# Mutating a minibinder against bacterial phosphate butyryltransferase

The target is a bacterial phosphate butyryltransferase.

Target sequence: MTHLSDIPAAVKGLPRKRMAVAYGEDAHTLQAVERAVKEGIVDAVVVGGKRTIIAIAAECGVDAKLFEIIDVEGEMPSVKAAVKLVREGSAHMLMKGLAHTDNYMRGILDKETGLLPEGGLLSHVAVFEIPDYPRLLVMSDAAVIPLPTLQQKVAITKYAIRVANSLRVETPKIAFLSASESVLKFPSSQEAAILTGMAVRKQFGNVLAEGPISVDLALFPEVSDIKGFKGRVRGDADILIVPGIDSGNVLYKAIVWFAKAETAAMVTGTTAPCILTSRGDSEDSKFYSIALGALNA

Starting binder sequence: GEEEADSLIILFYILMEQAEILVKEGKVDPDNPEFQRLLNDAKDAFQALVDSGDPDSEELLSNVANALAALIAFFSVELAKH

Predicted starting complex, target first:
């Protein structure tokens, strides 16, 4: 896949996934749900006050007959019911509706009823479509884990590989980023070398990896020629694993704004995909994130 | 605003999970008094923000941000020892 629009196209060729919507009592949520259902990427079950959902759908022109409604009164009961559908396998993915982020996170993270398995790591994966980059670019973790340990970076890497494989990248090229190619120069470069060693020993499966590697070597083939670099990743990375959130978030913002990238993102580490969108996300970004979740469900 | 409040809420939950992992891996002593103080300060600031329901309170947002930054700094120092 080379465009974010390839994700919904691929999802349409798969068995239909069922998306549970936690407290779907707002117009923006229902409009996003309607688009996803009409375009055939999910079936939807919207949890919340049935009369309220029908009234909001009518007001904003959404056809409420396009989705199932489970009548649950109140925000936190609706979150719990939506999470339960996913946990029990009645739905395959979760989307936040009007619920406050605190209540959504509490539902997902509950040790007894939630979606994070014992020993699991909640993380985040972004997928970029960058003009002039001939492939989709996976990046993790630029948004969630502030100071990942080496063991956490192992989990982050495994989640990113699963996403890349879902995008039909059979042998992902992984760049374990650092500011230097010198193994001993930084703690991040030492960790990158260890993670690369794991990849060489097939501890990440069918992948090609380089690290420590700078972002210019990871993304620009001409830089490999200039520097005489002869690695497994030569400006053709499929996955960037960032050394930490600070550098990762800076790079994320630079890609979005200076490279004019389109994005999709999802929460990882849960037993099923969880979509956490904000009101600031574009309608297309929300749609591609739902499609990415369905692809990984 | 709401986007800022959501970001701090997400960061709080992630740092609580990370604290648990670092303790389990032996990288943070759960009985360290500075750790316990920073953890409780973060929990108190977070609870005040959530209880207010006010995503525009500069004081409450700042209190959470400062408490989480202090906890991150503590983890950074502890991780550098390993």
């Amino acid at each position: 896949m080379t465009h974010l629009s390839d994700i919904p196209a691929a999802v349409k060729g798969l068995p239909r996934k069922r998306m549970a919507v936690a407290y779907g009592e707002d117009a923006h949520t229902l409009q996003a749900v309607e688009r996803a259902v009409k375009e055939g990427i999910v079936d939807a079950v919207v949890v919340g006050g049935k009369r309220t959902i029908i009234a909001i759908a009518a007001e904003c022109g959404v056809d409420a007959k396009l989705f199932e409604i489970i009548d649950v009164e109140g925000e936190m009961p609706s979150v719990k019911a939506a999470v339960k559908l996913v946990r029990e396998g009645s739905a395959h993915m979760l989307m936040k509706g009007l619920a406050h982020t605190d209540n959504y996170m509490r539902g997902i993270l509950d040790k007894e009823t939630g979606l994070l398995p014992e020993g699991g790591l909640l993380s985040h994966v972004a997928v970029f479509e960058i003009p002039d980059y001939p492939r989709l670019l996976v990046m993790s973790d630029a948004a969630v884990i502030p100071l990942p340990t080496l063991q956490q970076k192992v989990a982050i890497t495994k989640y990113a590989i699963r996403v890349a494989n879902s995008l039909r990248v059979e042998t992902p090229k992984i760049a374990f980023l650092s500011a230097s190619e010198s193994v001993l120069k930084f703690p991040s470069s030492q960790e990158a070398a260890i993670l690369t060693g794991m990849a060489v020993r097939k501890q990440f499966g069918n992948v090609l990896a380089e690290g420590p590697i700078s972002v210019d070597l990871a993304l620009f083939p001409e830089v490999s020629d200039i520097k005489g670099f002869k690695g497994r990743v030569r400006g053709d990375a499929d996955i960037l694993i960032v050394p930490g959130i600070d550098s990762g978030n800076v790079l994320y913002k630079a890609i979005v704004w200076f490279a004019k990238a389109e994005t999709a993102a999802m929460v990882t580490g849960t037993t099923a995909p969880c979509i956490l969108t904000s009101r600031g996300d574009s309608e297309d970004s929300k749609f591609y994130s739902i499609a990415l979740g369905a692809l990984n469900a | 605003g709401e986007e800022e409040a959501d970001s701090l809420i997400i960061l709080f939950y992630i740092l609580m999970e990370q604290a648990e992992i670092l303790v389990k891996e032996g990288k943070v002593d759960p009985d360290n008094p500075e750790f316990q103080r920073l953890l409780n300060d973060a929990k108190d600031a977070f609870q005040a923000l959530v209880d207010s329901g006010d995503p525009d309170s500069e004081e409450l947002l700042s209190n959470v941000a400062n408490a989480l930054a202090a906890l991150i700094a503590f983890f950074s120092v502890e991780l550098a020892k390993h």

All structures here are computed models, and every effect on binding is a prediction rather than a measurement.

## F46K

With F46K, binding to the target is expected to increase greatly relative to the starting design. On helix 2 of the binder, F46 only grazes the target's D102, whereas K46 forms a salt bridge with it. An aromatic ring has little to offer a carboxylate, so supplying the opposite charge probably explains much of the gain. A salt bridge also appears between binder K24 and target E118 and may contribute. This mutant becomes the current lead.

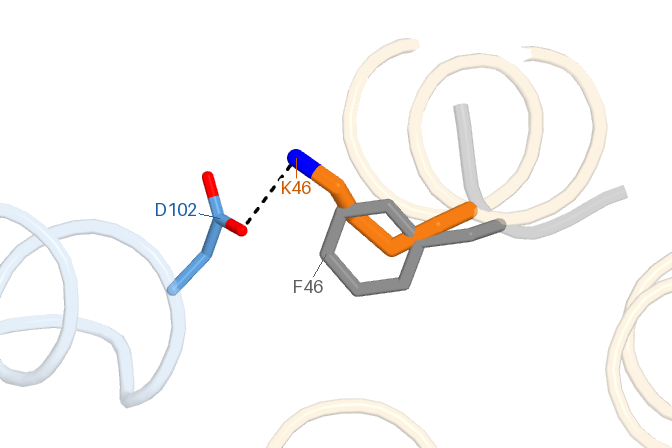
F46K beside target D102, with the old side chain in gray, the new one in orange and the target residue in blue. In every panel, a dashed line is a polar contact in that particular model; some don't hold up in repeat predictions, and the text doesn't count them.

## I14G

Following I14G, the target is predicted to be bound better than by the current lead. I14, on binder helix 1, rests against the target's L122, V144 and I145, while glycine keeps only a faint contact with V144. Elsewhere, binder I10 settles against target L276, and binder K46 against target D102.

Glycine usually destabilizes a helix, and here it also gives up hydrophobic contact. One reading is that isoleucine crowds these target loops, and removing it lets the rest of the binder sit better. I14G joins F46K in the lead.

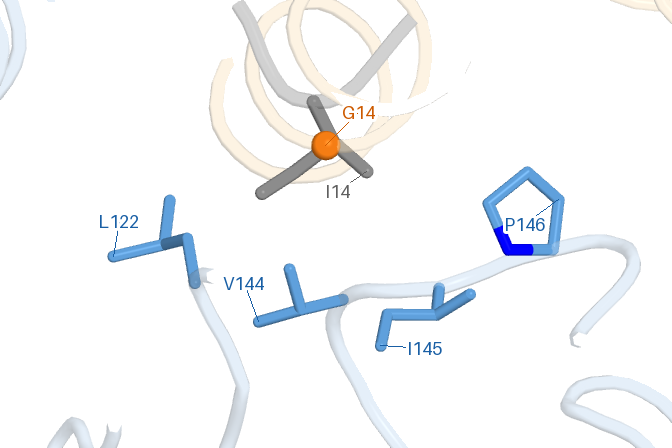
I14G with target residues L122, V144, I145 and P146.

## V50K

The V50K mutant's predicted affinity falls below that of the current lead. V50, on binder helix 2, lies against target D102. Lysine keeps that contact and adds a salt bridge to D102 and a hydrogen bond to target N103, but it also brings its positive charge close to target R106. Since binder K46 already pairs with D102, another lysine may gain too little to offset the repulsion. The lead keeps valine.

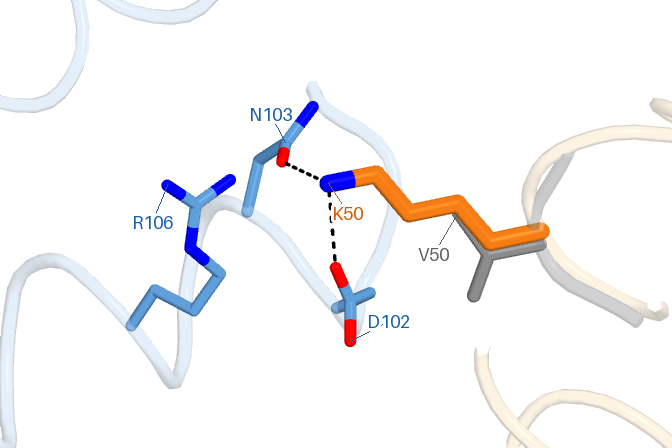
V50K with target residues D102, N103 and R106.

## Q18Y

Once Q18Y is introduced, binding is expected to decrease relative to the current lead. On binder helix 1, Q18 hydrogen bonds to the target's Q152 and to the backbone of its L147. Tyrosine preserves the backbone bond and reaches target T149, but loses the bond to Q152. Neighboring contacts shift too, with binder E17 trading its salt bridge to target K111 for a hydrogen bond to the backbone of target L122.

Glutamine's small amide can both donate and accept hydrogen bonds, and it probably fits these partners better than a bulky phenol does. Q18 stays.

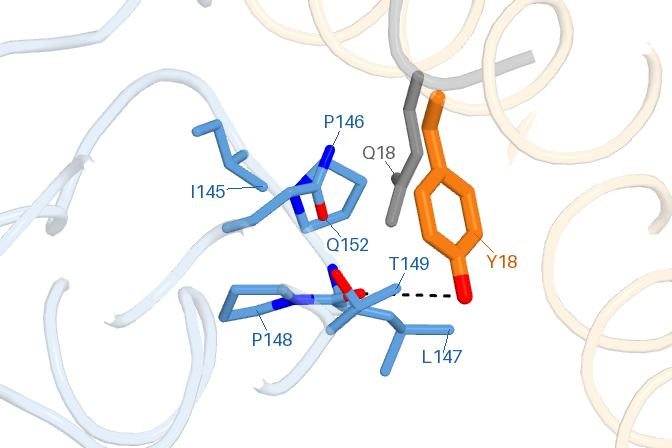
Q18Y with the target loop from I145 to T149 and nearby Q152.

## G14W

After G14W, the model predicts that the target will be bound far worse than by the current lead. Where glycine hardly reaches the target, tryptophan touches its L121, L122, V144, I145, P146 and Q152 and hydrogen bonds to the L122 backbone. However, binder L15 and I72 both lose contact with target P146, and binder Q18 loses its bond to the backbone of target L147.

The large ring seems to wedge the binder away from this loop. Together with I14G, this suggests that position 14 has little room, and that contacts made here come at the expense of the wider fit. Glycine is retained.

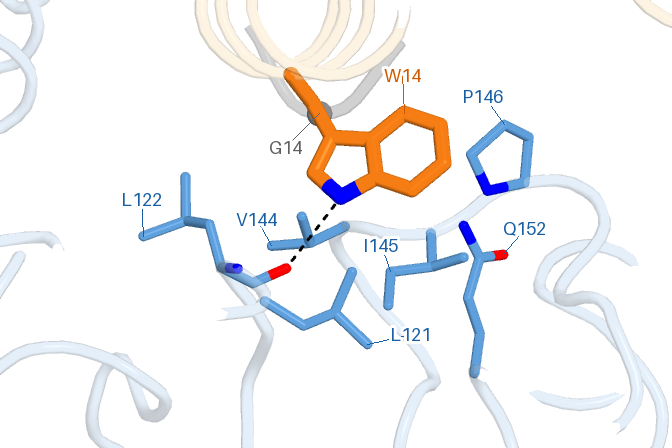
G14W among target residues L121, L122, V144, I145, P146 and Q152.

## I72L

The I72L mutant's computed affinity is about the same as the current lead's. At this position on binder helix 3, both isoleucine and leucine lean on target P146 and L147, as might be expected of hydrophobic side chains of equal size. Some helix 1 contacts rearrange, including loss of the salt bridge from binder E17 to target K111 and new contacts with target L121 and L122, with no clear net effect. The lead keeps I72.

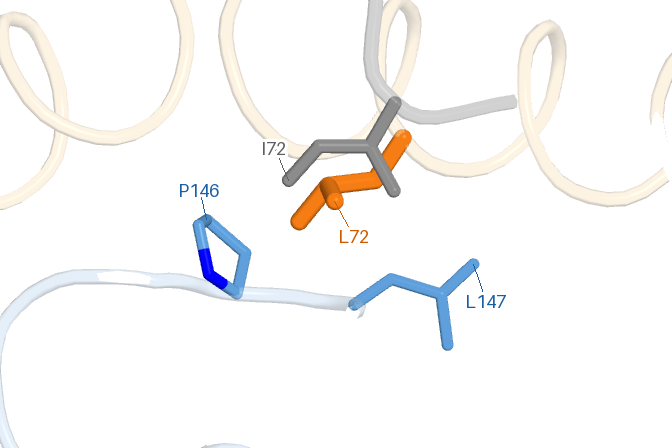
I72L next to target P146 and L147.

## I9K

With I9K in place, binding is expected to drop sharply relative to the current lead. I9, on binder helix 1, sits against target T101 and D102, whereas lysine finds no stable contact with the target. A nearby acid does not guarantee a salt bridge, because the geometry must also suit. The likely cost is the loss of the close packing that a compact, branched side chain provides. I9 stays.

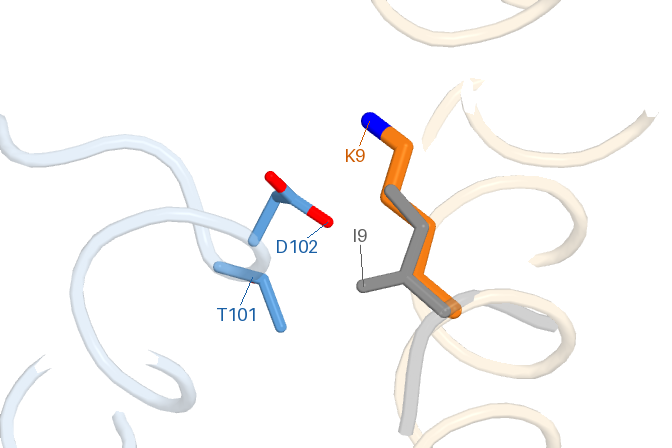
I9K next to target T101 and D102.

## Y13R

Following Y13R, the target is predicted to be held much more weakly than by the current lead. Y13, on binder helix 1, lies along a target helix, touching D102, M105, R106 and L109 and hydrogen bonding to D102. Arginine keeps most of that packing and forms a salt bridge with D102, but places a positive charge beside R106. Binder L79 also loses touch with target T149.

As with V50K, repulsion from R106 plausibly outweighs the new salt bridge, and losing the flat aromatic surface may add to the cost. The lead keeps tyrosine.

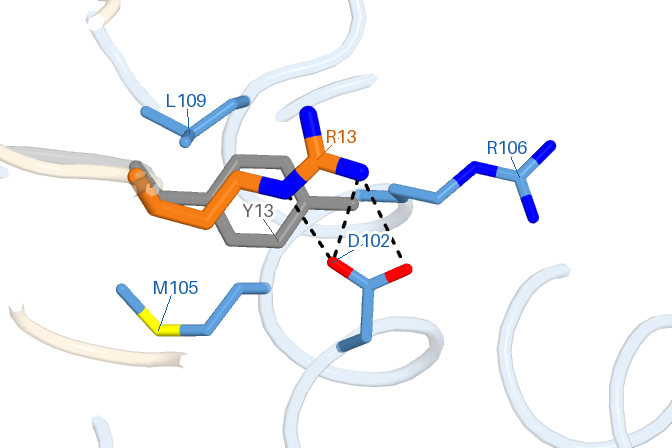
Y13R with target residues D102, M105, R106 and L109.

## E20Q

Predicted affinity is roughly maintained in the E20Q mutant. In the current lead, E20 on helix 1 forms a salt bridge with target K111, while the neutral glutamine has no lasting partner. This bridge appears to contribute little, perhaps because water competes for the charges or because binder E17 also pairs with K111. The mutation is not carried forward.

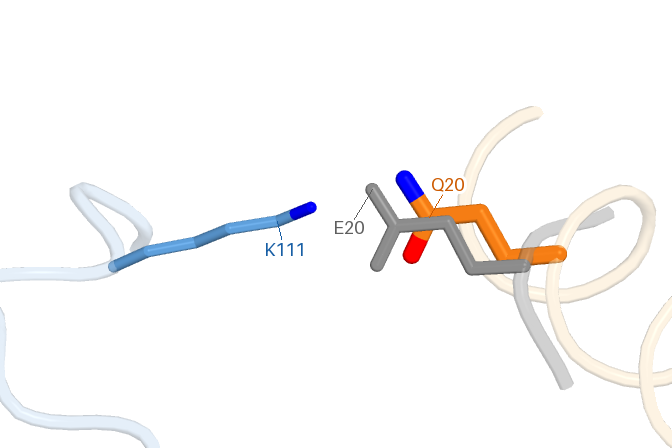
E20Q beside target K111.

## E17Y

Once E17Y is made, binding is expected to weaken relative to the current lead. E17, on binder helix 1, contacts target L109 and L116 and pairs with target K111. Tyrosine keeps L116, gives up L109 and the salt bridge, and instead reaches target L121 and hydrogen bonds to the backbone of target G120. Binder L79 also leaves target T149.

The new contacts apparently do not repay the change. The lost salt bridge is unlikely to be the whole reason, since I72L loses it without a clear penalty, so the ring's bulk may matter too. E17 stays.

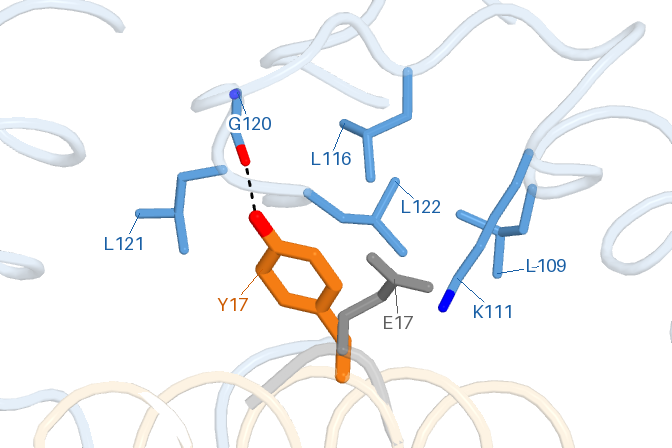
E17Y among target residues L109, K111, L116, G120, L121 and L122.

## I21L

After I21L, the target is predicted to be bound about as well as by the current lead. I21, on binder helix 1, only skims target G120, L121 and Q152. Leucine makes firmer contact with target G119 and L121, but this modest reshaping of a hydrophobic side chain seems to matter little. The lead is unchanged.

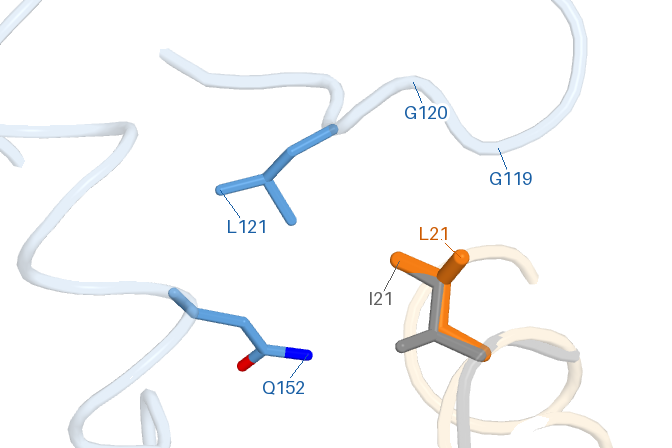
I21L with target residues G119, G120, L121 and Q152.

## S76R

The S76R mutant's modelled affinity rises above that of the current lead. On binder helix 3, the short serine scarcely reaches target L147, whereas arginine lies against it, and binder I72 gives up its own contact with that leucine. No new salt bridge appears, so the benefit probably comes from arginine's length and the nonpolar part of its side chain. The lead now carries F46K/I14G/S76R.

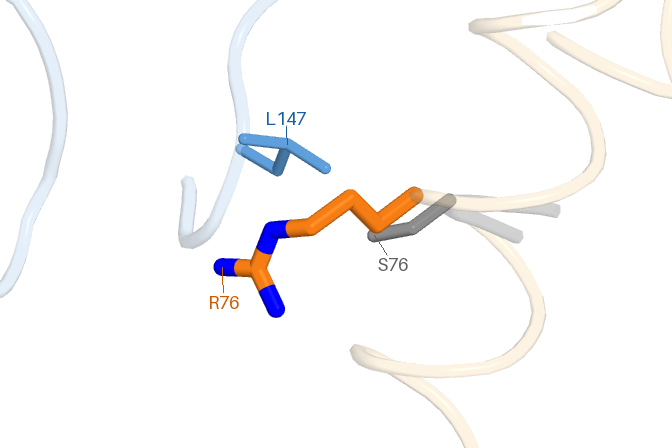
S76R beside target L147.

## Q18F

With Q18F, binding is expected to fall far below that of the current lead. Phenylalanine touches target L147, T149 and Q152, but its side chain cannot replace glutamine's hydrogen bonds to Q152 and the L147 backbone. The contact between binder L79 and target T149 also disappears.

Tyrosine at this position keeps the backbone bond and suffers a smaller setback, although against an earlier lead. Both results suggest that hydrogen bonding matters more here than added surface. Q18 is retained.

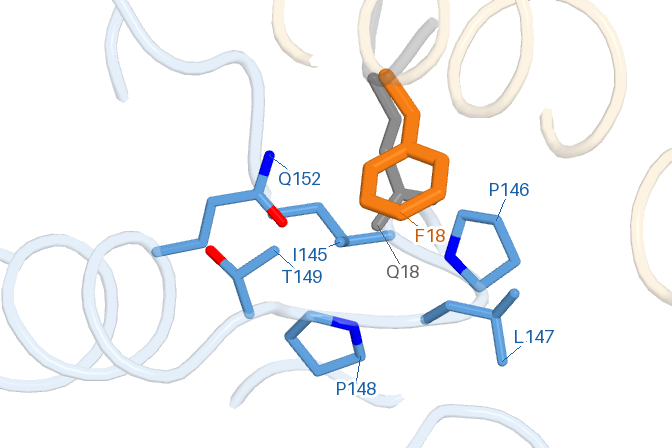
Q18F with target residues I145 through T149 and Q152.

## Y13A

Following Y13A, the target is predicted to be bound less well than by the current lead. Alanine still touches target M105, but loses tyrosine's hydrogen bond to D102 and its packing against D102, R106 and L109. Less of the target helix is covered, which probably accounts for the decline. The larger drop with Y13R fits the idea that a misplaced charge costs more here than a missing ring. Y13 stays.

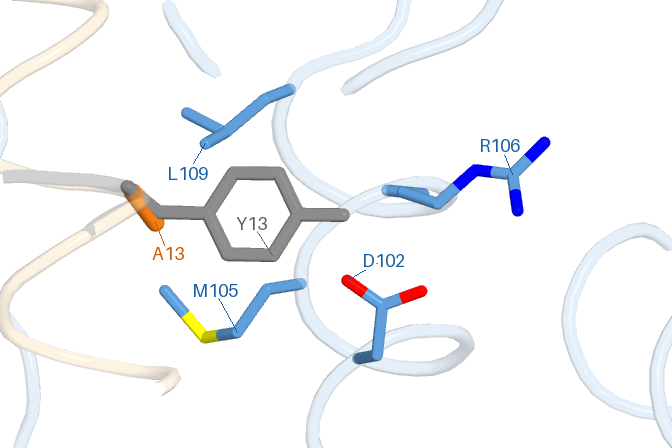
Y13A with target residues D102, M105, R106 and L109.

## L11Q

The L11Q mutant's predicted affinity stays near that of the current lead. L11, on binder helix 1, rests on target P146, while glutamine contacts target I245 instead. Binder Q18 gains packing against target Q152, and binder I72 regains target L147. These exchanges seem to balance, suggesting that position 11 need not be hydrophobic. The lead keeps leucine.

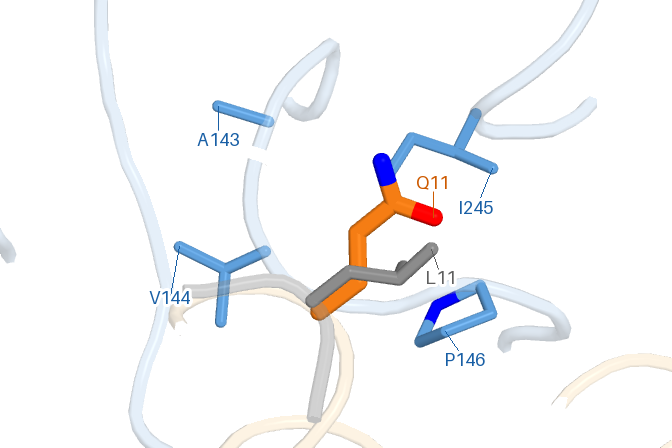
L11Q with target residues A143, V144, P146 and I245.

## L22F

Once L22F is added, binding is expected to increase relative to the current lead. L22, on binder helix 1, only brushes target T149. The larger phenylalanine settles against it, while binder L79 loses its contact there. Binder Q18 also gains packing against target I145, P146 and L147, so the benefit may come from both the ring's reach and a closer fit along this loop. L22F is carried forward.

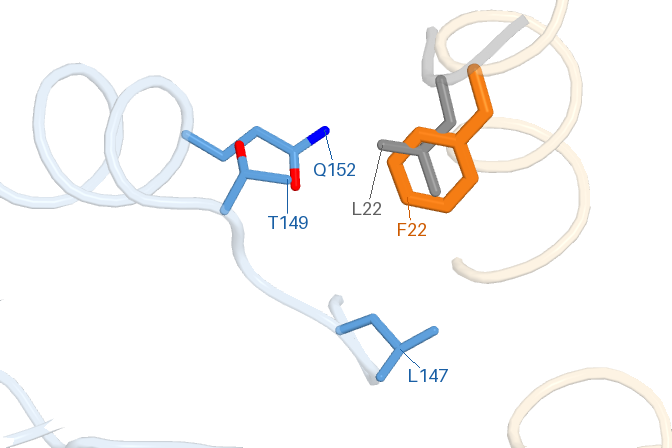
L22F with target residues L147, T149 and Q152.

## N66D

After N66D, the target is predicted to be bound about as well as by the current lead. Neither asparagine nor aspartate makes a persistent target contact from this position on binder helix 3, which probably explains why the added negative charge has little effect. The lead keeps N66.

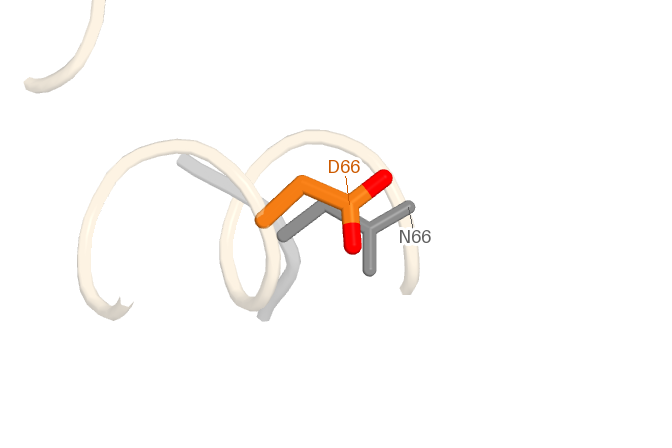
N66D on the binder, with no target residue near enough to be drawn.

## The final design: I14G/L22F/F46K/S76R

The best design in the series carries I14G/L22F/F46K/S76R. It is predicted to bind far better than the starting design, and its interface is modelled with confidence.

Final binder sequence: GEEEADSLIILFYGLMEQAEIFVKEGKVDPDNPEFQRLLNDAKDAKQALVDSGDPDSEELLSNVANALAALIAFFRVELAKH

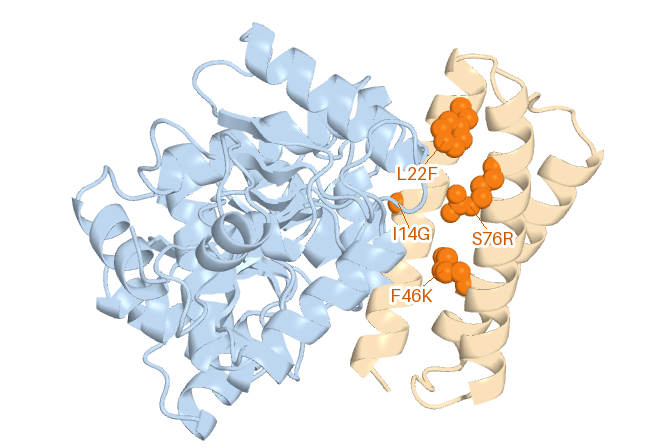
The final complex, with the target in pale blue, the binder in pale orange and the side chains that differ from the start as orange spheres.

## What this target wants from a binder

Along the target helix from T101 to L109, the predictions favor close packing and carefully placed charge. On the binder, that means a branched hydrophobic residue at position 9, a tyrosine at 13 that both packs and hydrogen bonds, and a lysine at 46 to pair with target D102. They disfavor positive charge at binder positions 13 and 50, close to target R106, and at position 9, where lysine finds no partner.

Along the target loop from V144 to T149, the predictions favor glycine at binder position 14 and glutamine at 18, where it hydrogen bonds to target Q152 and the L147 backbone. Larger side chains are favored where shorter ones hardly reach, with phenylalanine at 22 against target T149 and arginine at 76 against target L147. Bulk at 14, aromatic rings at 18 and tyrosine in place of glutamate at 17 are all predicted to weaken binding, even though they bring new contacts.

Binder positions 11, 20, 21, 66 and 72 tolerate the substitutions tried. Overall, the predictions favor side chains that fit the available space, preserve the hydrogen bonds at positions 13 and 18, and reach target D102 without bringing a positive charge close to R106.